Scientist: The site on this ASCH domain-containing protein from Candidatus Yanofskybacteria mixes greasy side chains with exposed backbone and a few charges. How does a helical minibinder cover the hydrophobic parts without burying polar groups unpaired?

Target: MKRLNFVDEALIPIILGKKRITIRKYREGSHDVTFAQILRAEFPCGLGLLIRVTNTPDKTPLKMLSQDTLERDGYANHEEALADLKNFYPYLTMESDVIAISFEPLGYSISFEDQPLIDARDVAFPAW

Starting binder: QKYTEKQLKRMSKTLDILIAILKELKKLKKAGKLSAKEEAVLESFKKDAEQIISILEKAGFAKEKVQKQKDKFNKIFNN

Backbone model:
Amino acid sequence: MKRLNFVDEALIPIILGKKRITIRKYREGSHDVTFAQILRAEFPCGLGLLIRVTNTPDKTPLKMLSQDTLERDGYANHEEALADLKNFYPYLTMESDVIAISFEPLGYSISFEDQPLIDARDVAFPAW
Amino acid sequence: QKYTEKQLKRMSKTLDILIAILKELKKLKKAGKLSAKEEAVLESFKKDAEQIISILEKAGFAKEKVQKQKDKFNKIFNN
């Protein structure tokens, strides 16, 4: 199962339905994430989310992302997004290609080094 | 039955996050903003937090920290 790494600070917004898009720097080969694909969202705290991709992600210059896309990741505007993304991608610019992955959570698990501490649970999360 | 120190430390970190999540879900419940399905999420996280607290207490892990975590957890559900 393909994995996406998140910071722990993204957990509460995702669980509460306030975050349903993650914006990543585009890299050749990143198109292997496709519509309806099931992924594991990994968090350093050991909580994992089972997520489903809800769009067909495609590369787009950061400056061309819609306001709706920015807000669904948790950014007020392009400038805020660039500033935060530069913490992960120091050379990123407004012209850089990014990929916006839209997703919905399906369930969660708690594990350490792929060994479950608590069994996976299928639960309904707050709607977008 | 036995957990390593590394596993207990991870459980304590997860417990902090679960408590923060439970606090936010309980605020939504008090505001009347949770559906029955979303209440099931609240109950599932509550049970997991209770299980982790029990494991940490039985292991004698970081007694003062675990007591503070337990106090925060109980405050959420004793309103």

Colleague: We can take it candidate by candidate, comparing each with the reference, the best design so far. All structures and binding outcomes here are computed, not measured.

Scientist: Take binder mutations M11→T and L28→W in helix 1, with K37→E in helix 2. On the target, M11 touches L117, L28 grazes L16 and K37 meets A124. How does the favourability of binding change?

Colleague: It is predicted to go down. T11 keeps L117 and W28 reaches target L16 and K18, but E37 has no lasting partner and binder R10 loses target C45. No single mutation can be blamed.

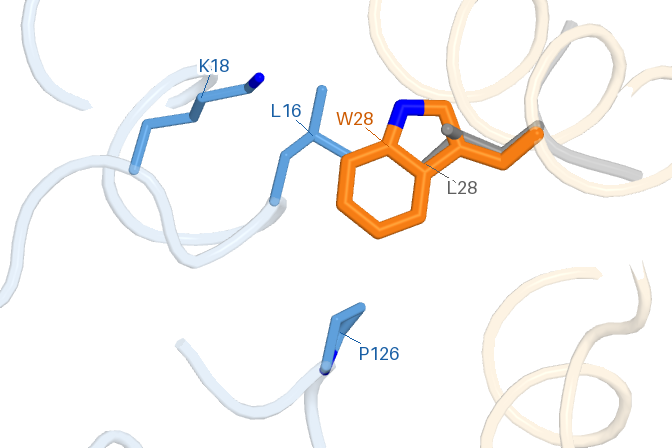
L28→W beside target L16, K18 and P126, with the old side chain gray, the new one orange and target residues blue. The close-ups each come from a single predicted structure, whose polar contacts are dashed; the text goes by what most predictions agree on, which may be fewer bonds.

Scientist: K13→M and V41→F replace residues touching target C45 and V123, respectively. Better or worse?

Colleague: Neither; predicted binding is about the same. F41 reaches target I15, P105 and Y108, while M13 loses contact, so gains and losses may cancel. Neither mutation is kept.

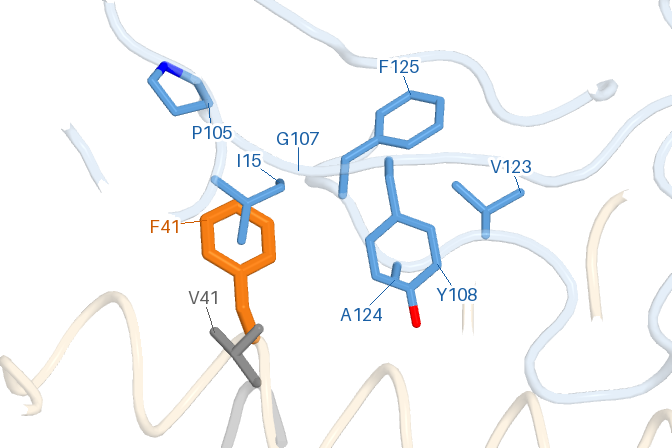
V41→F with target I15, P105, Y108 and V123.

Scientist: Does K37→F alone, replacing the lysine against target A124, impair binding?

Colleague: Yes, modelled binding is impaired. The ring finds only target P105, and binder F45 loses target I15, perhaps a poor trade.

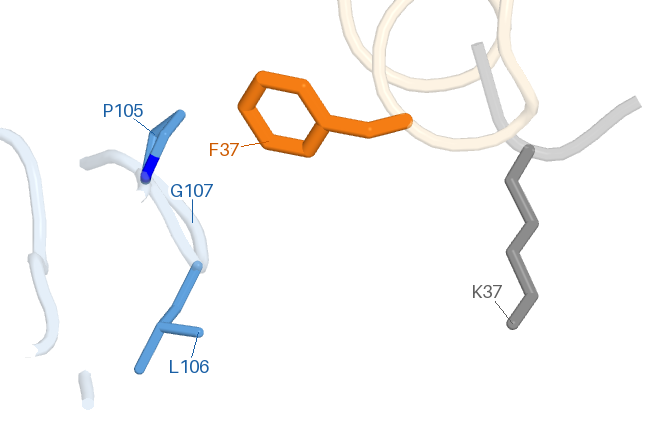
K37→F near target P105, L106 and G107, with the old binder laid onto the new pose.

Scientist: Consider K6→G, L28→A and D48→P. K6 touches target F112 and pairs with E113, L28 grazes L16, and D48 hydrogen-bonds to Y108, touches I118 and pairs with R121. True or false: this outperforms the reference.

Colleague: False, it is expected to underperform. G6 and A28 lose contact, and P48 keeps only target I118. Lost salt bridges could explain it, as could placing glycine and proline in helices.

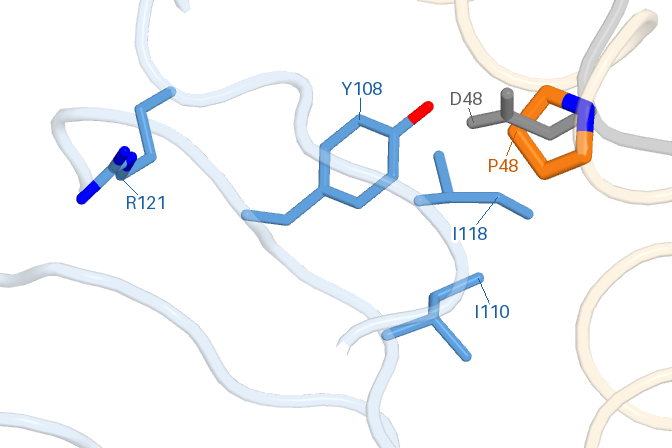
D48→P with target Y108, I110, I118 and R121.

Scientist: E38, in helix 2, rests on target P126. How does E38→Q stack up?

Colleague: Ahead in predicted binding, so it becomes the reference. Q38 retains P126, and binder V41 gains target F125. A neutral amide may be easier to bury there than a carboxylate.

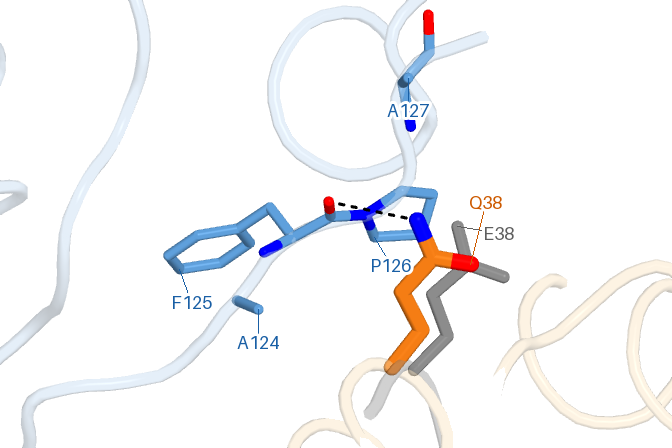
E38→Q beside target A124, F125, P126 and A127.

Scientist: I17, in helix 1, touches target C45. Is I17→V a downgrade?

Colleague: No, the prediction is a lateral move, and I17 stays. Valine still reaches C45, so the extra carbon seems dispensable.

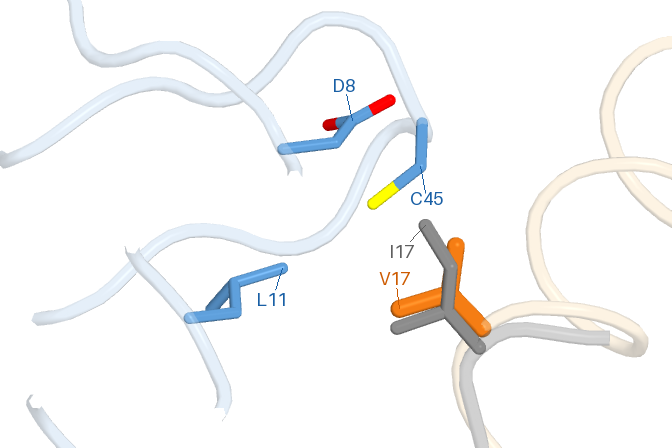
I17→V with target D8, L11 and C45.

Scientist: S44, in helix 2, lies against target Y108 and hydrogen-bonds to it through both backbone and side chain. What does S44→T do to the favourability of binding?

Colleague: It falls sharply in the model. T44 touches target Y108 and R121, but both hydrogen bonds disappear. The branched side chain probably fits poorly so close to the tyrosine.

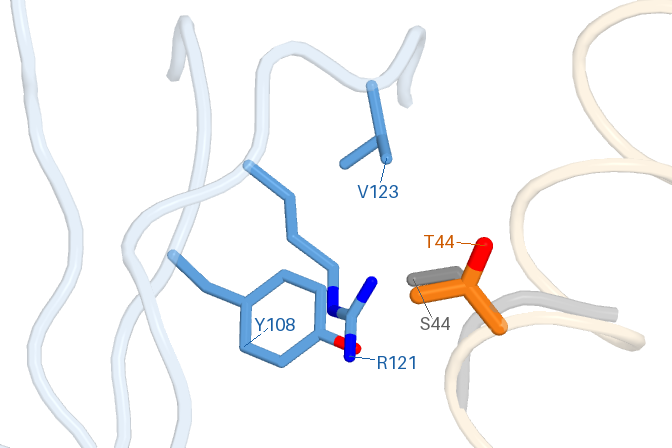
S44→T with target Y108, R121 and V123.

Scientist: I52, in helix 2, only brushes target I110. Would I52→F bind better or worse?

Colleague: About the same, as computed, so I52 stays. The ring settles against target I110 and I118, and the contacts don't explain why that earns nothing.

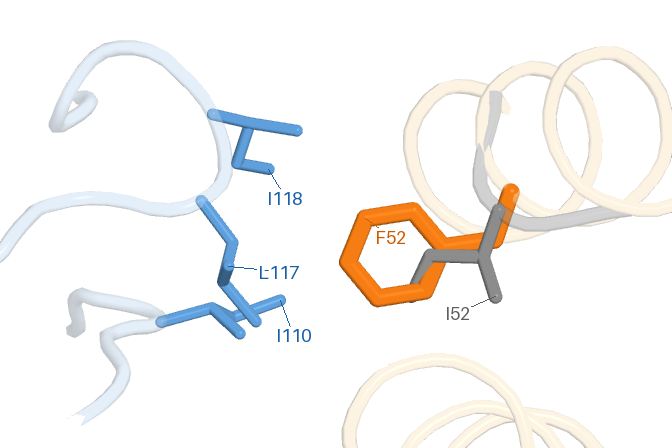
I52→F with target I110, L117 and I118.

Scientist: Now T14→L, Q38→E and F45→A. T14 hydrogen-bonds to the target's C45 backbone and touches I110, Q38 rests on P126, and F45 on I15 and Y108. Do these impair binding?

Colleague: Yes, predicted binding is badly impaired. L14 meets target C45, L47 and I110 without the hydrogen bond, while E38 merely skims W128 and A45 skims Y108. Removing the aromatic ring and undoing a favourable mutation are both plausible causes.

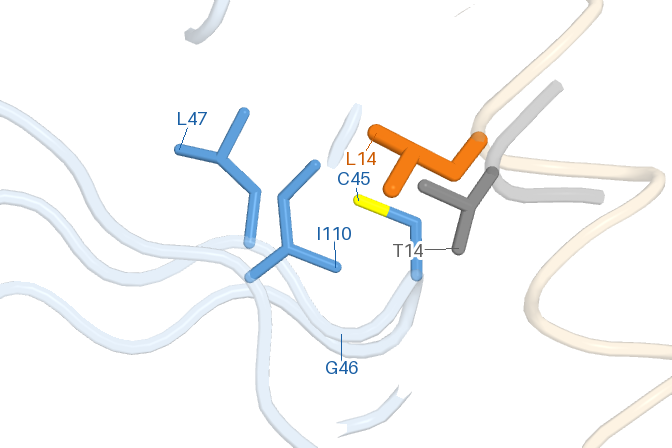
T14→L with target C45, G46, L47 and I110.

Scientist: R10, in helix 1, leans on target F112. True or false: R10→F outperforms the reference.

Colleague: False, it is predicted to underperform by a wide margin. F10 touches target P44, C45, G46 and F112, so contact is plentiful. Perhaps this loop's exposed backbone prefers a flexible, polar neighbour.

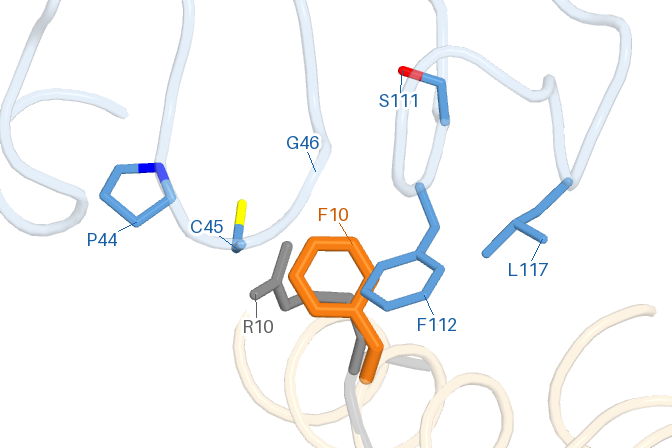
R10→F with target P44, C45, G46 and F112.

Scientist: Next come T14→L, K37→F and D48→E. T14 has its target C45 hydrogen bond and I110 contact, and K37 now has no stable partner. D48 hydrogen-bonds to target Y108, touches I110 and pairs with R121. Where does this candidate stand?

Colleague: Ahead in the prediction, and all three carry forward. The pose shifts: L14 touches target C45 and I110, F37 nestles among I15, P105, F125 and W128, and E48 keeps Y108 and I110 but not the salt bridge. Binder Q38 now hydrogen-bonds to the target backbone at I15 and L16, while binder S44 loses its bond to Y108. Since K37→F alone fared worse earlier, its value probably depends on the surrounding residues and pose.

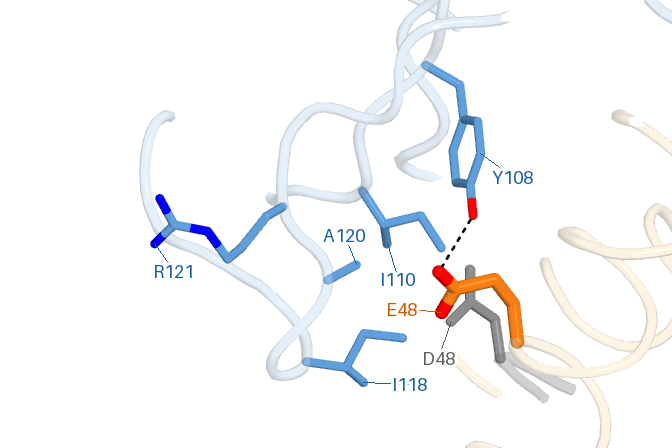
D48→E with target Y108, I110, I118 and R121.

Scientist: K2, in the binder's opening loop, makes no lasting contact. Should K2→N count as a downgrade?

Colleague: No, a lateral move in modelled binding, and it is not kept. N2 also stays clear of the target, which likely explains that.

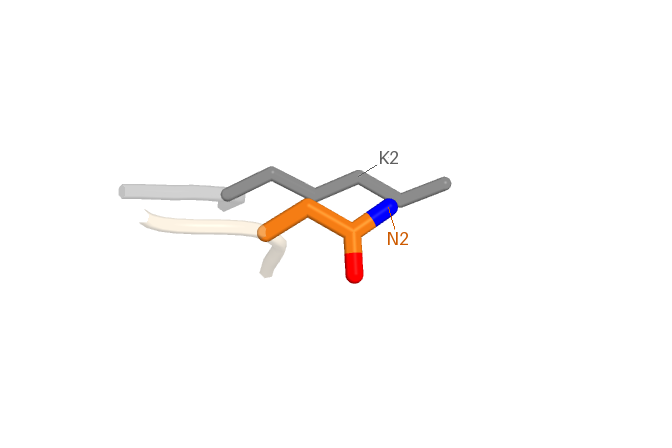
K2→N, with no target residue close enough to be drawn.

Scientist: E24, in helix 1, touches target I12. How does E24→L affect the favourability of binding?

Colleague: It is predicted to be unaffected. L24 moves to target L16, apparently swapping one hydrophobic contact for another.

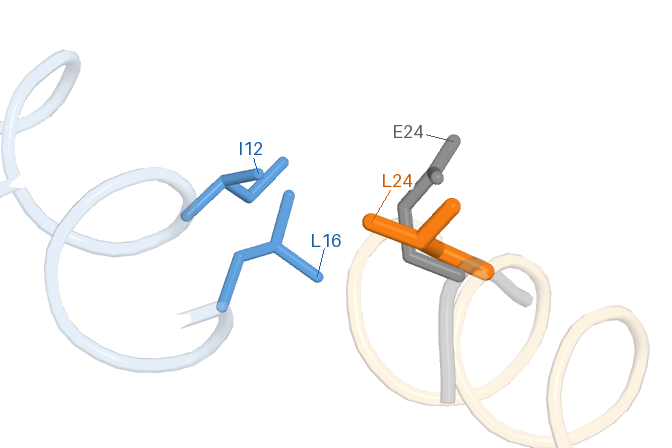
E24→L with target I12 and L16.

Scientist: And replacing that same glutamate against target I12 through E24→N, better or worse?

Colleague: Neither, by prediction. N24 touches target I12 and L16. Charged, greasy and neutral polar side chains all tie, suggesting a tolerant position, and E24 stays.

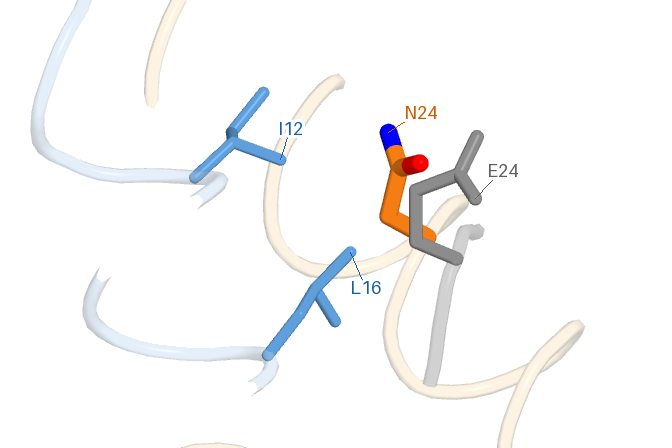
E24→N with target I12 and L16.

Scientist: R10 now hydrogen-bonds to the target's P44 backbone and touches F112, while S44 rests on Y108. Do R10→Q and S44→N impair binding?

Colleague: No, computed binding is intact, though neither is adopted. Q10 hydrogen-bonds to the target backbone at P44 and C45, plausibly standing in for arginine. N44 still touches Y108, and serine no longer had a hydrogen bond to lose.

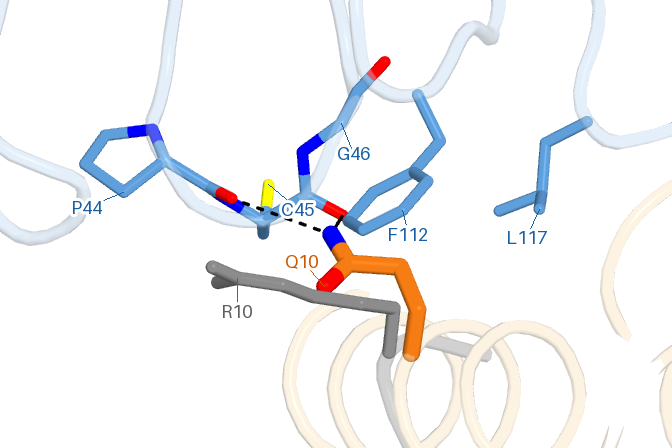
R10→Q with target P44, C45, G46, F112 and L117.

Scientist: Q1→S changes a free terminal residue, and S44→G removes the side chain against target Y108. True or false: this outperforms the reference.

Colleague: True, it is predicted to, and both carry forward. S1 remains free and G44 hardly meets Y108. The pose shifts, bringing binder L14 and L18 onto target L47 and binder M11 onto target F112, at the expense of some other contacts. Glycine may let the helices resettle, though it is not tested alone.

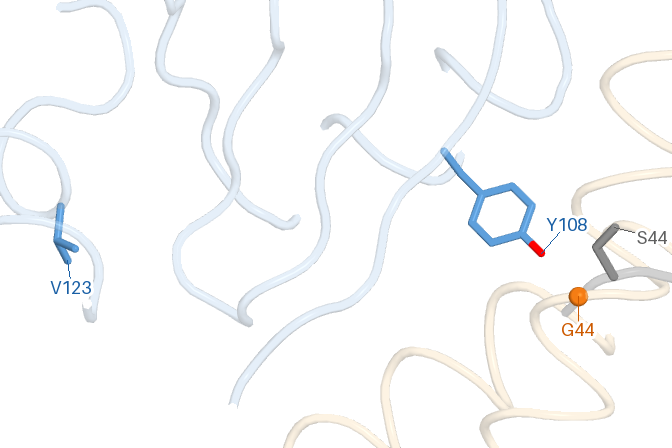
S44→G with target Y108 and V123.

Scientist: Y3, in the opening loop, touches target E113. How does Y3→M compare?

Colleague: Roughly level in predicted binding, so Y3 stays. M3 touches target F112 instead, seemingly an even exchange.

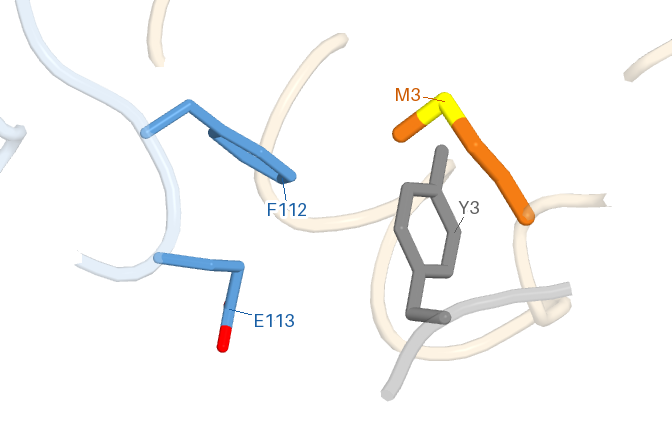
Y3→M with target F112 and E113.

Scientist: Take R10→N and A20→F in helix 1. R10 now just grazes target P44, C45 and L117, and A20 grazes I12. Is this a downgrade?

Colleague: Yes, a large predicted downgrade. N10 only brushes target Q115. F20 lands on target I12, while binder L18, E24 and F37 lose target L47, I12 and L49, respectively. The ring may disturb the fit, or asparagine may be too short for the loop.

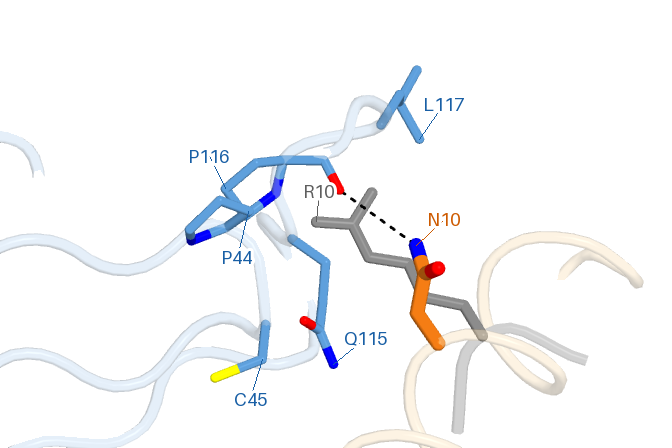
R10→N with target P44, C45, Q115 and L117.

Scientist: Which design is best overall?

Colleague: The one carrying Q1→S, T14→L, K37→F, E38→Q, S44→G and D48→E. Its predicted binding is far better than the start's, and its modelled interface is confident.

Final binder: SKYTEKQLKRMSKLLDILIAILKELKKLKKAGKLSAFQEAVLEGFKKEAEQIISILEKAGFAKEKVQKQKDKFNKIFNN

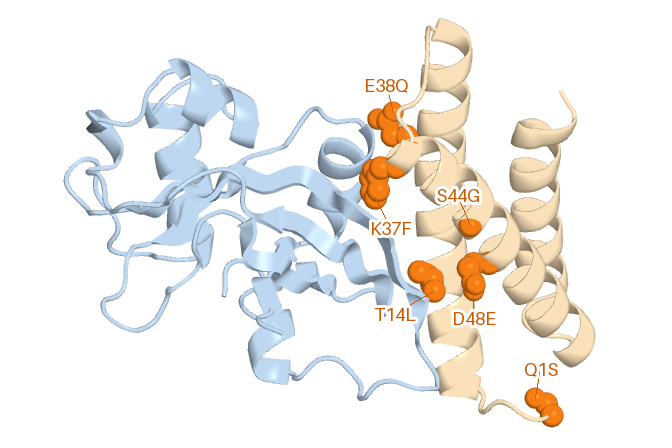
The final complex, with the target pale blue, the binder pale orange and side chains that differ from the start as orange spheres.

Scientist: So what does this target want from a binder?

Colleague: The predictions favor broad hydrophobic cover. From helix 1, binder M11, L14, I17, L18, I21 and L25 spread over target F112, C45, L47, L11, I12 and I15. From helix 2, F37 lies against target I15, L49 and P105, and F45 against L47, Y108 and I110. They also favor neutral glutamine at binder position 38, able to bond to the target's I15 backbone, and a long polar side chain at 10. The benefits of L14, F37, G44 and E48 appear only in combinations.

They disfavor phenylalanine at binder position 10, threonine at 44 and phenylalanine at 37 without its accompanying mutations. Candidates with proline at 48 or alanine at 45 also fare poorly, though neither is isolated. Extra hydrophobic contact at 24 or 52 brings no predicted gain.